A helical minibinder against a DUF302 protein

A phenylalanine projects from a strand of the DUF302 domain-containing protein of Hymenobacter coccineus, near a stretch of loops and short helical turns rich in alanine, proline and leucine. This largely nonpolar surface was the target site for a minibinder of 93 residues. All structures and outcomes described here were computed, and none was checked by experiment.

Target sequence: MGLLHTTAADLPHFVLAHAKVMAMVVRAESAAGARLRPVFEQFATNRAYAGITFVWLPAADAAPAGPLLTAPFFCTFAQGQLVYSDTLTTEQQVRGVLHALHAHG

Starting binder sequence: FSFFLENMSDEDKIDFLLLIFEENIEILENSDDVDPKEKKYYISKLKDSKDFIKKDAKKIKNPKEKRVFVQFLEPLFIELIRAIRKLLEEKSQ

The two are predicted to dock like this:
């Protein structure tokens, strides 16, 4: 499916329509975001994770104060419920969260 | 904050987030340590976010969609407040 661009208003639709969703909220100017964006895109195209819907949104589209974020913010949902949220700055952290979501349920 | 909010209705969670934002706007308004242009920018963004919560969260009629929207916003807004608190801490040093 690939990495999908969304908004805060549309995110509930993705979460309710799909069994597992992983979302990344990132500022345009974030160095960690620039490093992690290609990693997240690679995960989104990997067939091993085909049961997970991957979305991203610019921090400014998540909330007007979104540009104040200091690190990329991630959240995961399973069966319409929030499972995890935190700021993450490394590939190992993102992979750990992804693997936990993949193994969920 | 998050464990307290788990026991509240979605409407009460929205009201609680609005209160937290208003408190932090006041803290920032009263800070002498932040550059005035920077202060104005941050206050403007927090006020816009407060209005966003009031208008967009309350417009969602579907209870399941509102629940997800609030579940997403709660931890995100907590991180935004943490970012403000770190800014104030760094400037006071």
């Amino acid at each position: 499916m690939g990495l999908l661009h969304t908004t805060a208003a549309d995110l509930p639709h993705f979460v309710l329509a799909h069994a597992k969703v992983m979302a990344m909220v990132v500022r345009a100017e974030s160095a960690a975001g620039a490093r992690l964006r290609p990693v997240f895109e690679q995960f989104a195209t990997n067939r091993a994770y085909a049961g997970i819907t991957f979305v991203w949104l610019p921090a400014a589209d998540a909330a007007p104060a979104g540009p104040l974020l200091t690190a990329p913010f991630f959240c995961t949902f399973a069966q319409g419920q929030l499972v995890y949220s935190d700021t993450l700055t490394t590939e190992q952290q993102v992979r750990g969260v992804l693997h936990a979501l993949h193994a969920h349920g | 904050f998050s464990f307290f909010l788990e026991n509240m209705s979605d409407e009460d969670k929205i009201d609680f987030l609005l209160l937290i934002f208003e408190e932090n706007i006041e803290i920032l308004e009263n800070s002498d340590d932040v550059d005035p242009k920077e202060k104005k920018y941050y206050i403007s963004k927090l006020k816009d976010s407060k209005d966003f919560i009031k208008k967009d969260a309350k417009k969602i009629k579907n209870p399941k969609e509102k629940r997800v929207f609030v579940q997403f916003l709660e931890p995100l807004f907590i991180e935004l407040i943490r970012a403000i608190r770190k800014l104030l801490e760094e400037k006071s040093q």

That phenylalanine, target Phe73, lay against Pro75, Leu76 and Glu79 of the binder's third helix, while binder Phe72 sat among target Leu11, Val25, Ala62 and Cys75. The binder's second helix followed target Pro64, Ala65 and Leu68. Each round mutated the working design, the best so far, and was compared with it. Mutations were carried forward only when the variant scored above it.

Round 1 combined L46F, S49F, F69S and L76M, and scored far below the starting design. Binder Ser49, in the second helix, had hydrogen-bonded to the backbone of target Ala65; phenylalanine could offer only packing, against target Ala63 and Pro64. In the third helix, Ser69 gave up most of the contact with target Ala8 and Pro12, and Met76 exchanged target Ala62 and Leu69 for Pro64. Binder position 46 stayed off the interface. Any of these changes could have contributed.

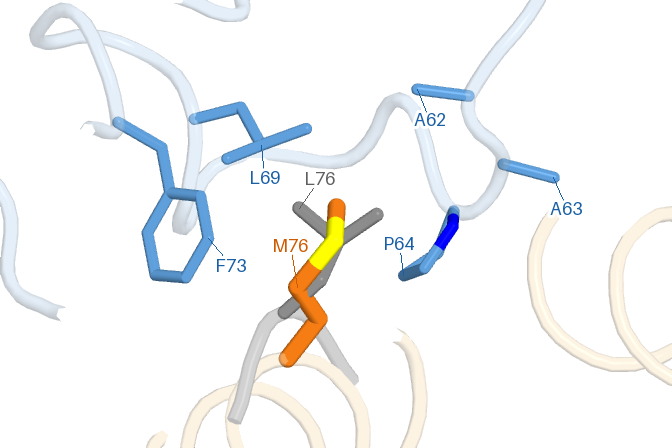
L76M near target Ala62, Pro64, Leu69 and Phe73, with the old side chain gray, the new one orange and target residues blue. Dashes in these pictures mark polar contacts in a single prediction; some don't hold up in repeat predictions, and the text doesn't count them.

In round 2, the set E65V, F69L, F72A and P75R was predicted to be severely damaging. The binder could no longer be placed reliably, so its new contacts were unknown. Plausibly, alanine left empty the hydrophobic pocket that binder Phe72 had filled, while Arg75 brought a charge toward target Phe73.

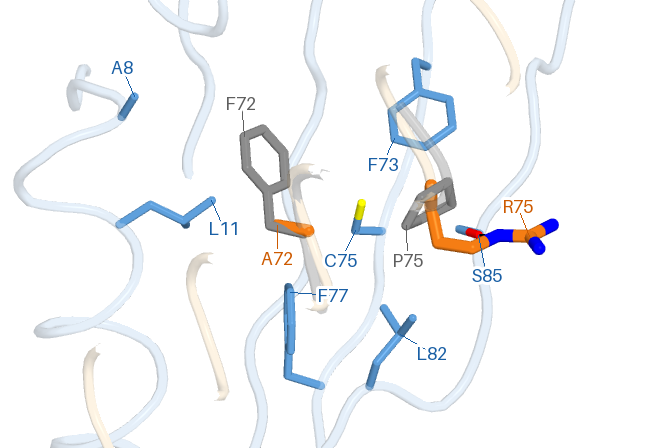
F72A and P75R with target Leu11, Phe73, Cys75 and Ser85.

Round 3 introduced Y41L, Y42F, S49P and F52Y, and scored below the working design. Along the second helix, Leu41 lost target Leu68, which Phe42 retained, and Tyr52 moved off target Pro64. Binder Pro49 lacked the hydrogen bond to target Ala65. Proline also tends to distort helices, which may explain why binder Lys45 and Asp48 lost their contacts too.

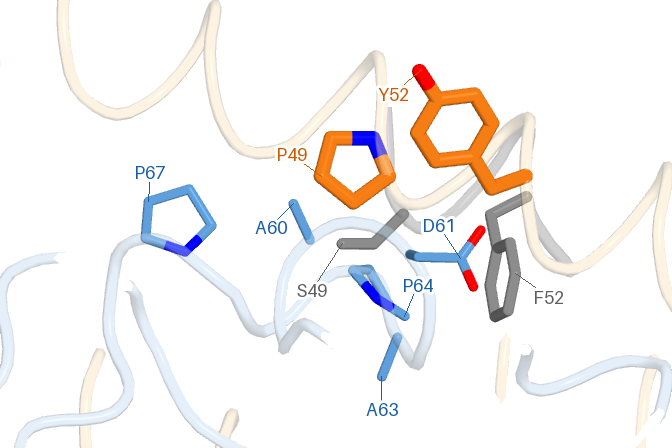
F52Y and S49P near target Ala60, Asp61 and Pro64, with the old binder laid onto the new pose.

Round 4 paired F52Y with P75A, and the predicted outcome was essentially unchanged. Binder Tyr52 kept target Pro64 and added Ala62 and Ala63, whereas Ala75 only grazed target Phe73 and Ser85, on which the proline had rested. A gain may have offset a loss, or neither may have mattered much.

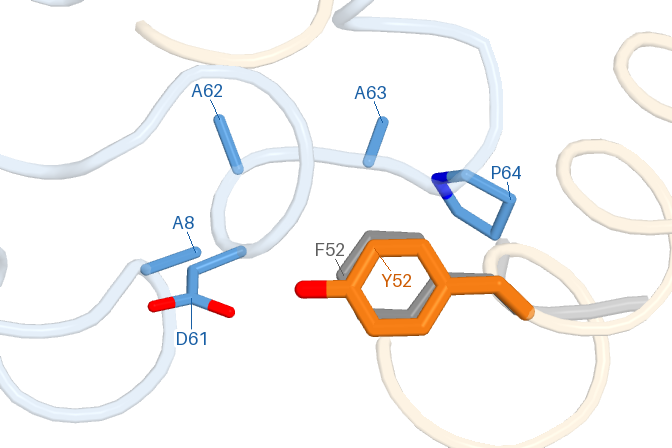
F52Y beside target Ala62, Ala63 and Pro64.

With D15K and E65K, round 5 scored above the working design, and both mutations were kept. Binder position 15, in the first helix, had no lasting target contact before or after. Lys65, in the third, lay on target Pro12 and Leu16 as the glutamate had, but lost the hydrogen bond to target His13. The contacts therefore did not explain the gain, which may have come from the more positive overall charge.

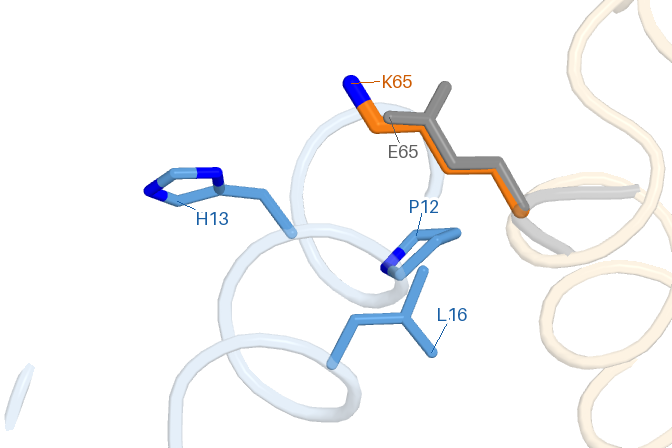
E65K beside target Pro12, His13 and Leu16.

Round 6 tried D48M, S49L, F72V and A83Y, which together scored far below the new working design. No dependable bound arrangement emerged. Binder Phe72 had been reaching target Ala8, Leu11, Val25, Leu57, Ala62 and Cys75, and valine, although hydrophobic, was probably too short to span that pocket. This echoed round 2, but the removal of the hydroxyl from binder position 49 was another possible cause.

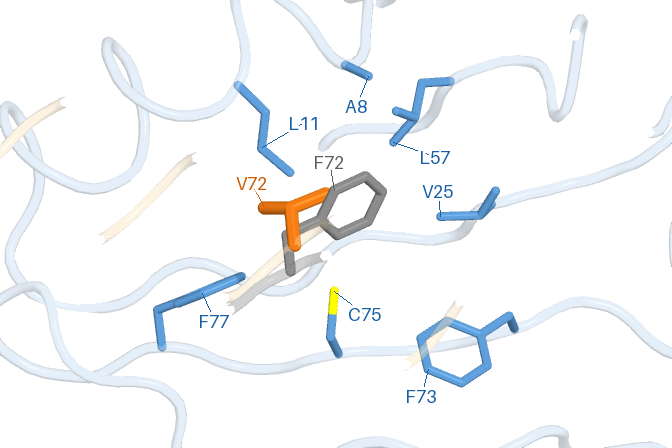
F72V among target Leu11, Val25, Leu57 and Cys75.

The mutations of round 7, K45V, S49L, K65W and P75E, were predicted to be heavily damaging. Binder Trp65 added packing on target His13, and Glu75 formed a hydrogen bond to target Ser85. However, binder Leu49 could not bond to the backbone of target Ala65, and binder Tyr42, Asp48 and Phe72 lost target Leu68, Pro64 and Ala62, respectively. The additions apparently could not repay a looser hold on that stretch.

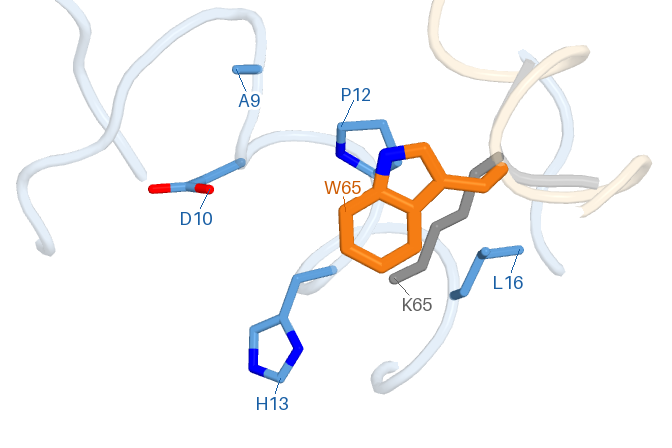
K65W with target Pro12, His13 and Leu16.

Round 8, comprising K65E and L76Q, scored below the working design. Binder Glu65 kept its packing but reversed part of round 5. Gln76, like the earlier methionine, left target Ala62 and Leu69 for Pro64, suggesting that leucine's branched, nonpolar tip fitted this spot better. The second helix also changed its hold, with binder Tyr41 replacing Ser49 as the hydrogen-bond partner of target Ala65.

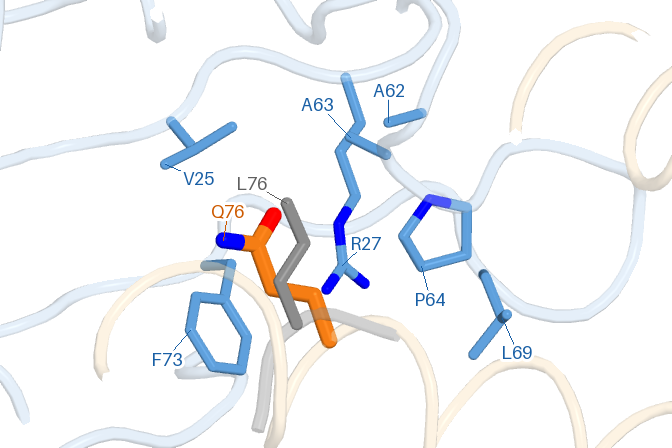
L76Q among target Ala62, Pro64, Leu69 and Phe73.

In round 9, S49T, L73Q, P75A and E79Q were predicted to be advantageous, and all entered the working design. Binder Thr49 preserved the hydrogen bond to target Ala65 and, bearing an extra methyl group, also packed against target Pro64. Binder Gln73 bonded to the backbone of target Ala62, which leucine had merely brushed. Binder Gln79 removed a negative charge from beside target Asp86 and hydrogen-bonded to target Thr87. Ala75 again made little contact, and some packing was lost at binder Phe72 and Phe77. Better matching of polar groups was the likely benefit, though no single mutation could be credited.

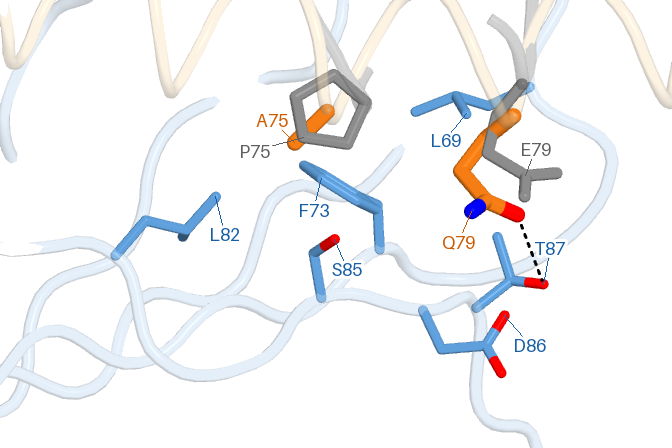
E79Q and P75A near target Phe73, Ser85, Asp86 and Thr87.

Round 10 applied K45T and F52Y and scored below this updated design. Binder Lys45 had stretched across target Ala65 and Leu68, whereas the shorter threonine reached only Ala65. Tyr52 kept the phenylalanine's contacts with target Ala63 and Pro64. Since F52Y had been tolerated in round 4, K45T was the likelier cause.

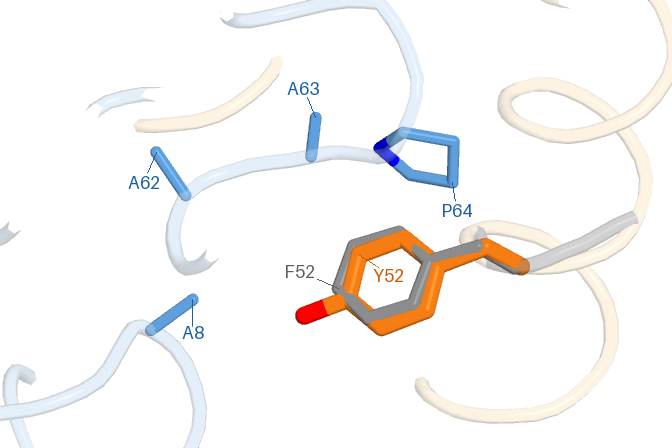
F52Y with target Ala8, Ala62, Ala63 and Pro64.

I25V and F69W, in round 11, were predicted to be tolerated, without benefit. Binder position 25 lay in the first helix, off the interface. Trp69 rested on target Pro12, which Phe69 by then only skimmed, but binder Lys45 and Lys65 lost target Leu68 and His13, respectively. The larger ring seemed to bring no net advantage.

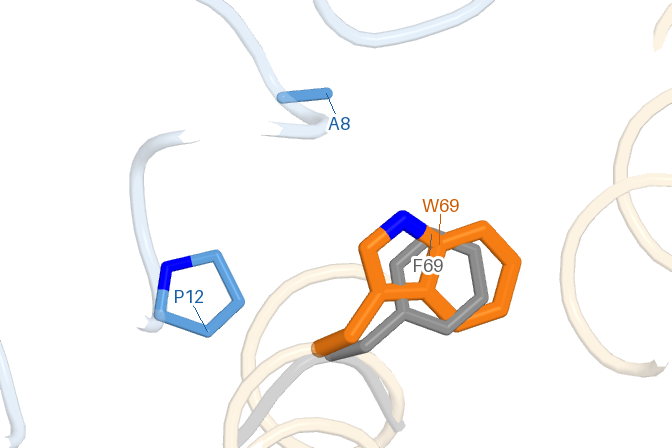
F69W beside target Ala8 and Pro12.

Round 12 brought together I14V, Y42F, K45T and R67S, and was predicted to be damaging. Binder Phe42 and Thr45 retained their predecessors' contacts, Val14 stayed clear of the target, and Ser67 lost only a faint touch on target Gln81. The contacts offered little explanation, although K45T had now appeared in two lower-scoring variants. Threonine's modest helix propensity could have been responsible.

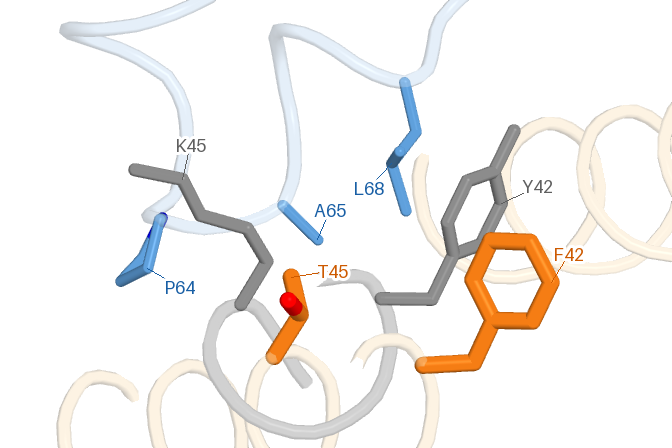
K45T and Y42F near target Pro64, Ala65 and Leu68.

Round 13, with F1Y, F52Y, F69W and R82K, scored about level with the working design. Binder Tyr1 made no lasting contact, Tyr52 stayed on target Ala63 and Pro64, and Trp69 scarcely met target Ala8 and Pro12. Arg82, in the binder's third helix, had formed a salt bridge with target Asp86, which lysine only just reached. That bridge thus appeared dispensable, at least while a positive charge remained nearby.

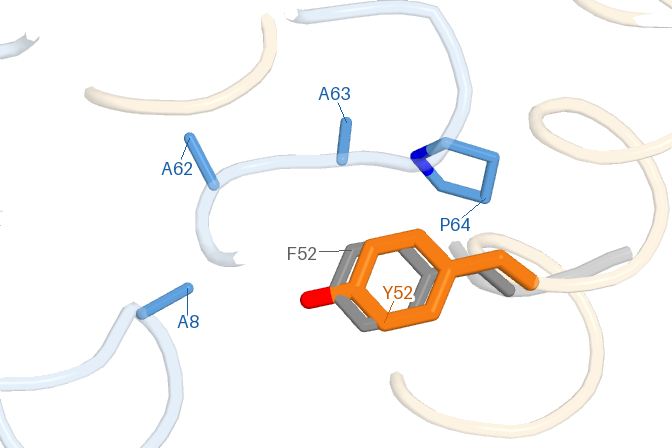
F52Y alongside target Ala62, Ala63 and Pro64.

In round 14, D48F, F69L, R82H and A83L scored far below the working design. Binder His82, shorter than arginine and mostly uncharged, lost target Asp86 altogether. Phe48 still lay on target Pro64, but the neighboring binder residues Lys45 and Thr49 lost their packing and hydrogen bond, respectively, with target Ala65. Binder Leu69 and Leu83 made only glancing contact. The losses at target Ala65, Asp86 or both could have caused the drop.

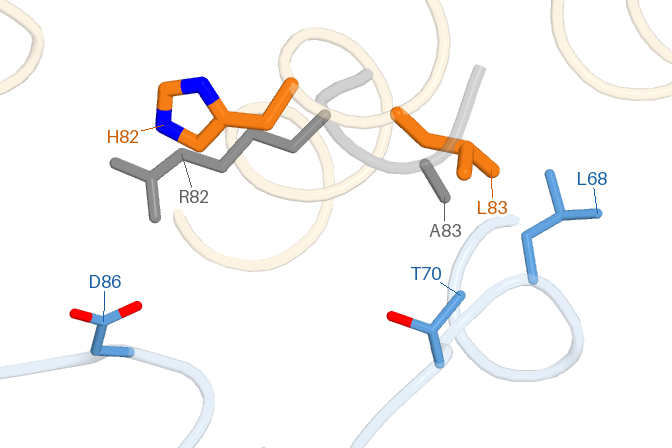
A83L and R82H with target Leu68, Thr70 and Asp86.

Round 15 made Y42R, D48E, K64Y and Q71L, a combination predicted to be neutral. Binder Arg42, Glu48 and Tyr64 retained packing on target Leu68, Pro64 and Leu16, respectively, suggesting that these contacts accepted more than one side chain. Leu71, in the third helix, gave up the hydrogen bonds to target Gln81 and the Leu82 backbone. Such bonds may add little where water can replace them.

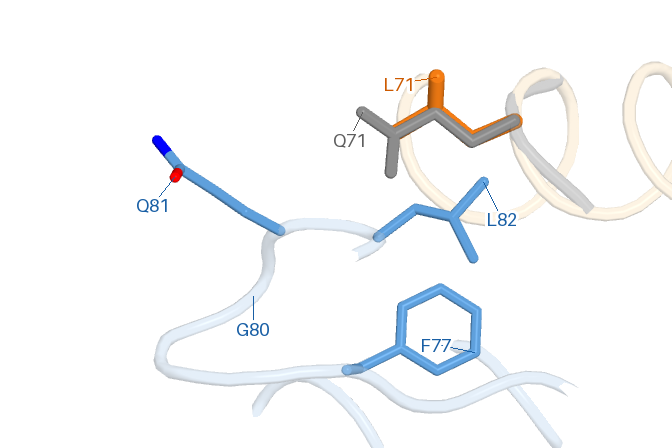
Q71L near target Gly80, Gln81 and Leu82.

The pair T49V and A83D, in round 16, was predicted to be strongly damaging. Valine resembles threonine in shape but has no hydroxyl, so binder Val49 packed on target Pro64 and Ala65 without the backbone hydrogen bond. Asp83, in the binder's third helix, gained hydrogen bonds to target Thr70, perhaps at the cost of stripping water from a charge. The missing hydroxyl fitted the earlier results at position 49, but the two effects could not be separated.

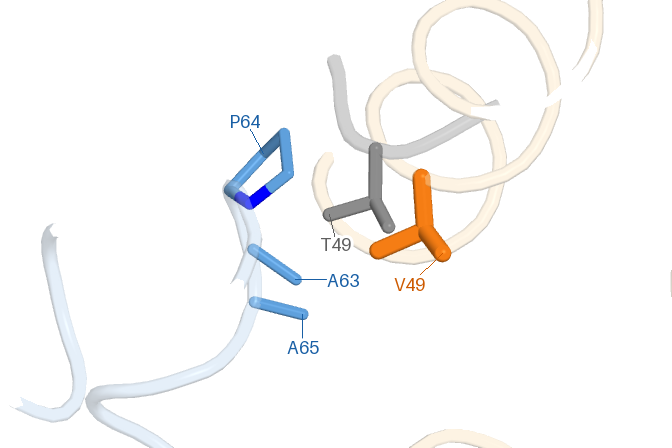
T49V beside target Ala63, Pro64 and Ala65.

Round 17 tested K45L and Q71H and scored on a par with the working design. Binder Leu45 covered target Ala65 and Leu68 as lysine had, implying that the hydrocarbon mattered more there than the charge. Binder His71 lost the glutamine's hydrogen bonds to target Gln81 and Leu82, again with no evident penalty.

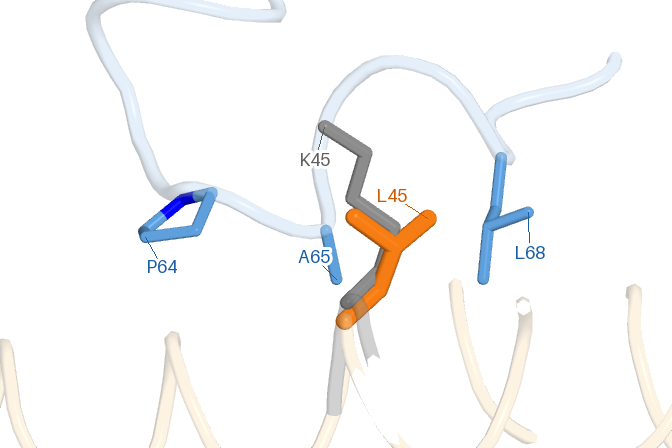
K45L with target Pro64, Ala65 and Leu68.

The best design overall was that of round 9, carrying D15K, S49T, E65K, L73Q, P75A and E79Q. It scored above the starting design, and its interface was predicted with confidence.

Final binder sequence: FSFFLENMSDEDKIKFLLLIFEENIEILENSDDVDPKEKKYYISKLKDTKDFIKKDAKKIKNPKKKRVFVQFQEALFIQLIRAIRKLLEEKSQ

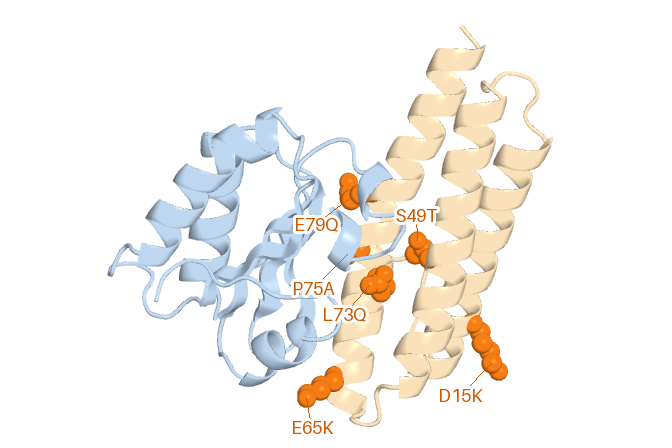
The whole final complex, with the target pale blue, the binder pale orange and side chains that differ from the start as orange spheres.

Because mutations always came in groups, the preferences of single positions remained inferences. The predictions favored a hydrophobic core on the binder's third helix: a large aromatic residue at 72 for the pocket around target Leu11, Val25 and Cys75, and leucine at 76 against target Ala62, Leu69 and Phe73, next to the never-varied binder Leu80. On the second helix they favored a small hydroxyl side chain at 49, bonded to the backbone of target Ala65, and lysine or leucine at 45. Around this core, they favored a binder with glutamine at 73 facing the target backbone, a neutral amide at 79 and a positive charge at 82 near target Asp86, and lysines at 15 and 65.

Binder positions 42, 64 and 71 were more permissive, 52 and 69 accepted other aromatic rings, and alanine sufficed at 75. The predictions disfavored variants that shrank Phe72, replaced Leu76, removed the hydroxyl at 49, or placed threonine or valine at 45, a large hydrophobic residue at 48, a charge at 75 or a residue larger than alanine at 83.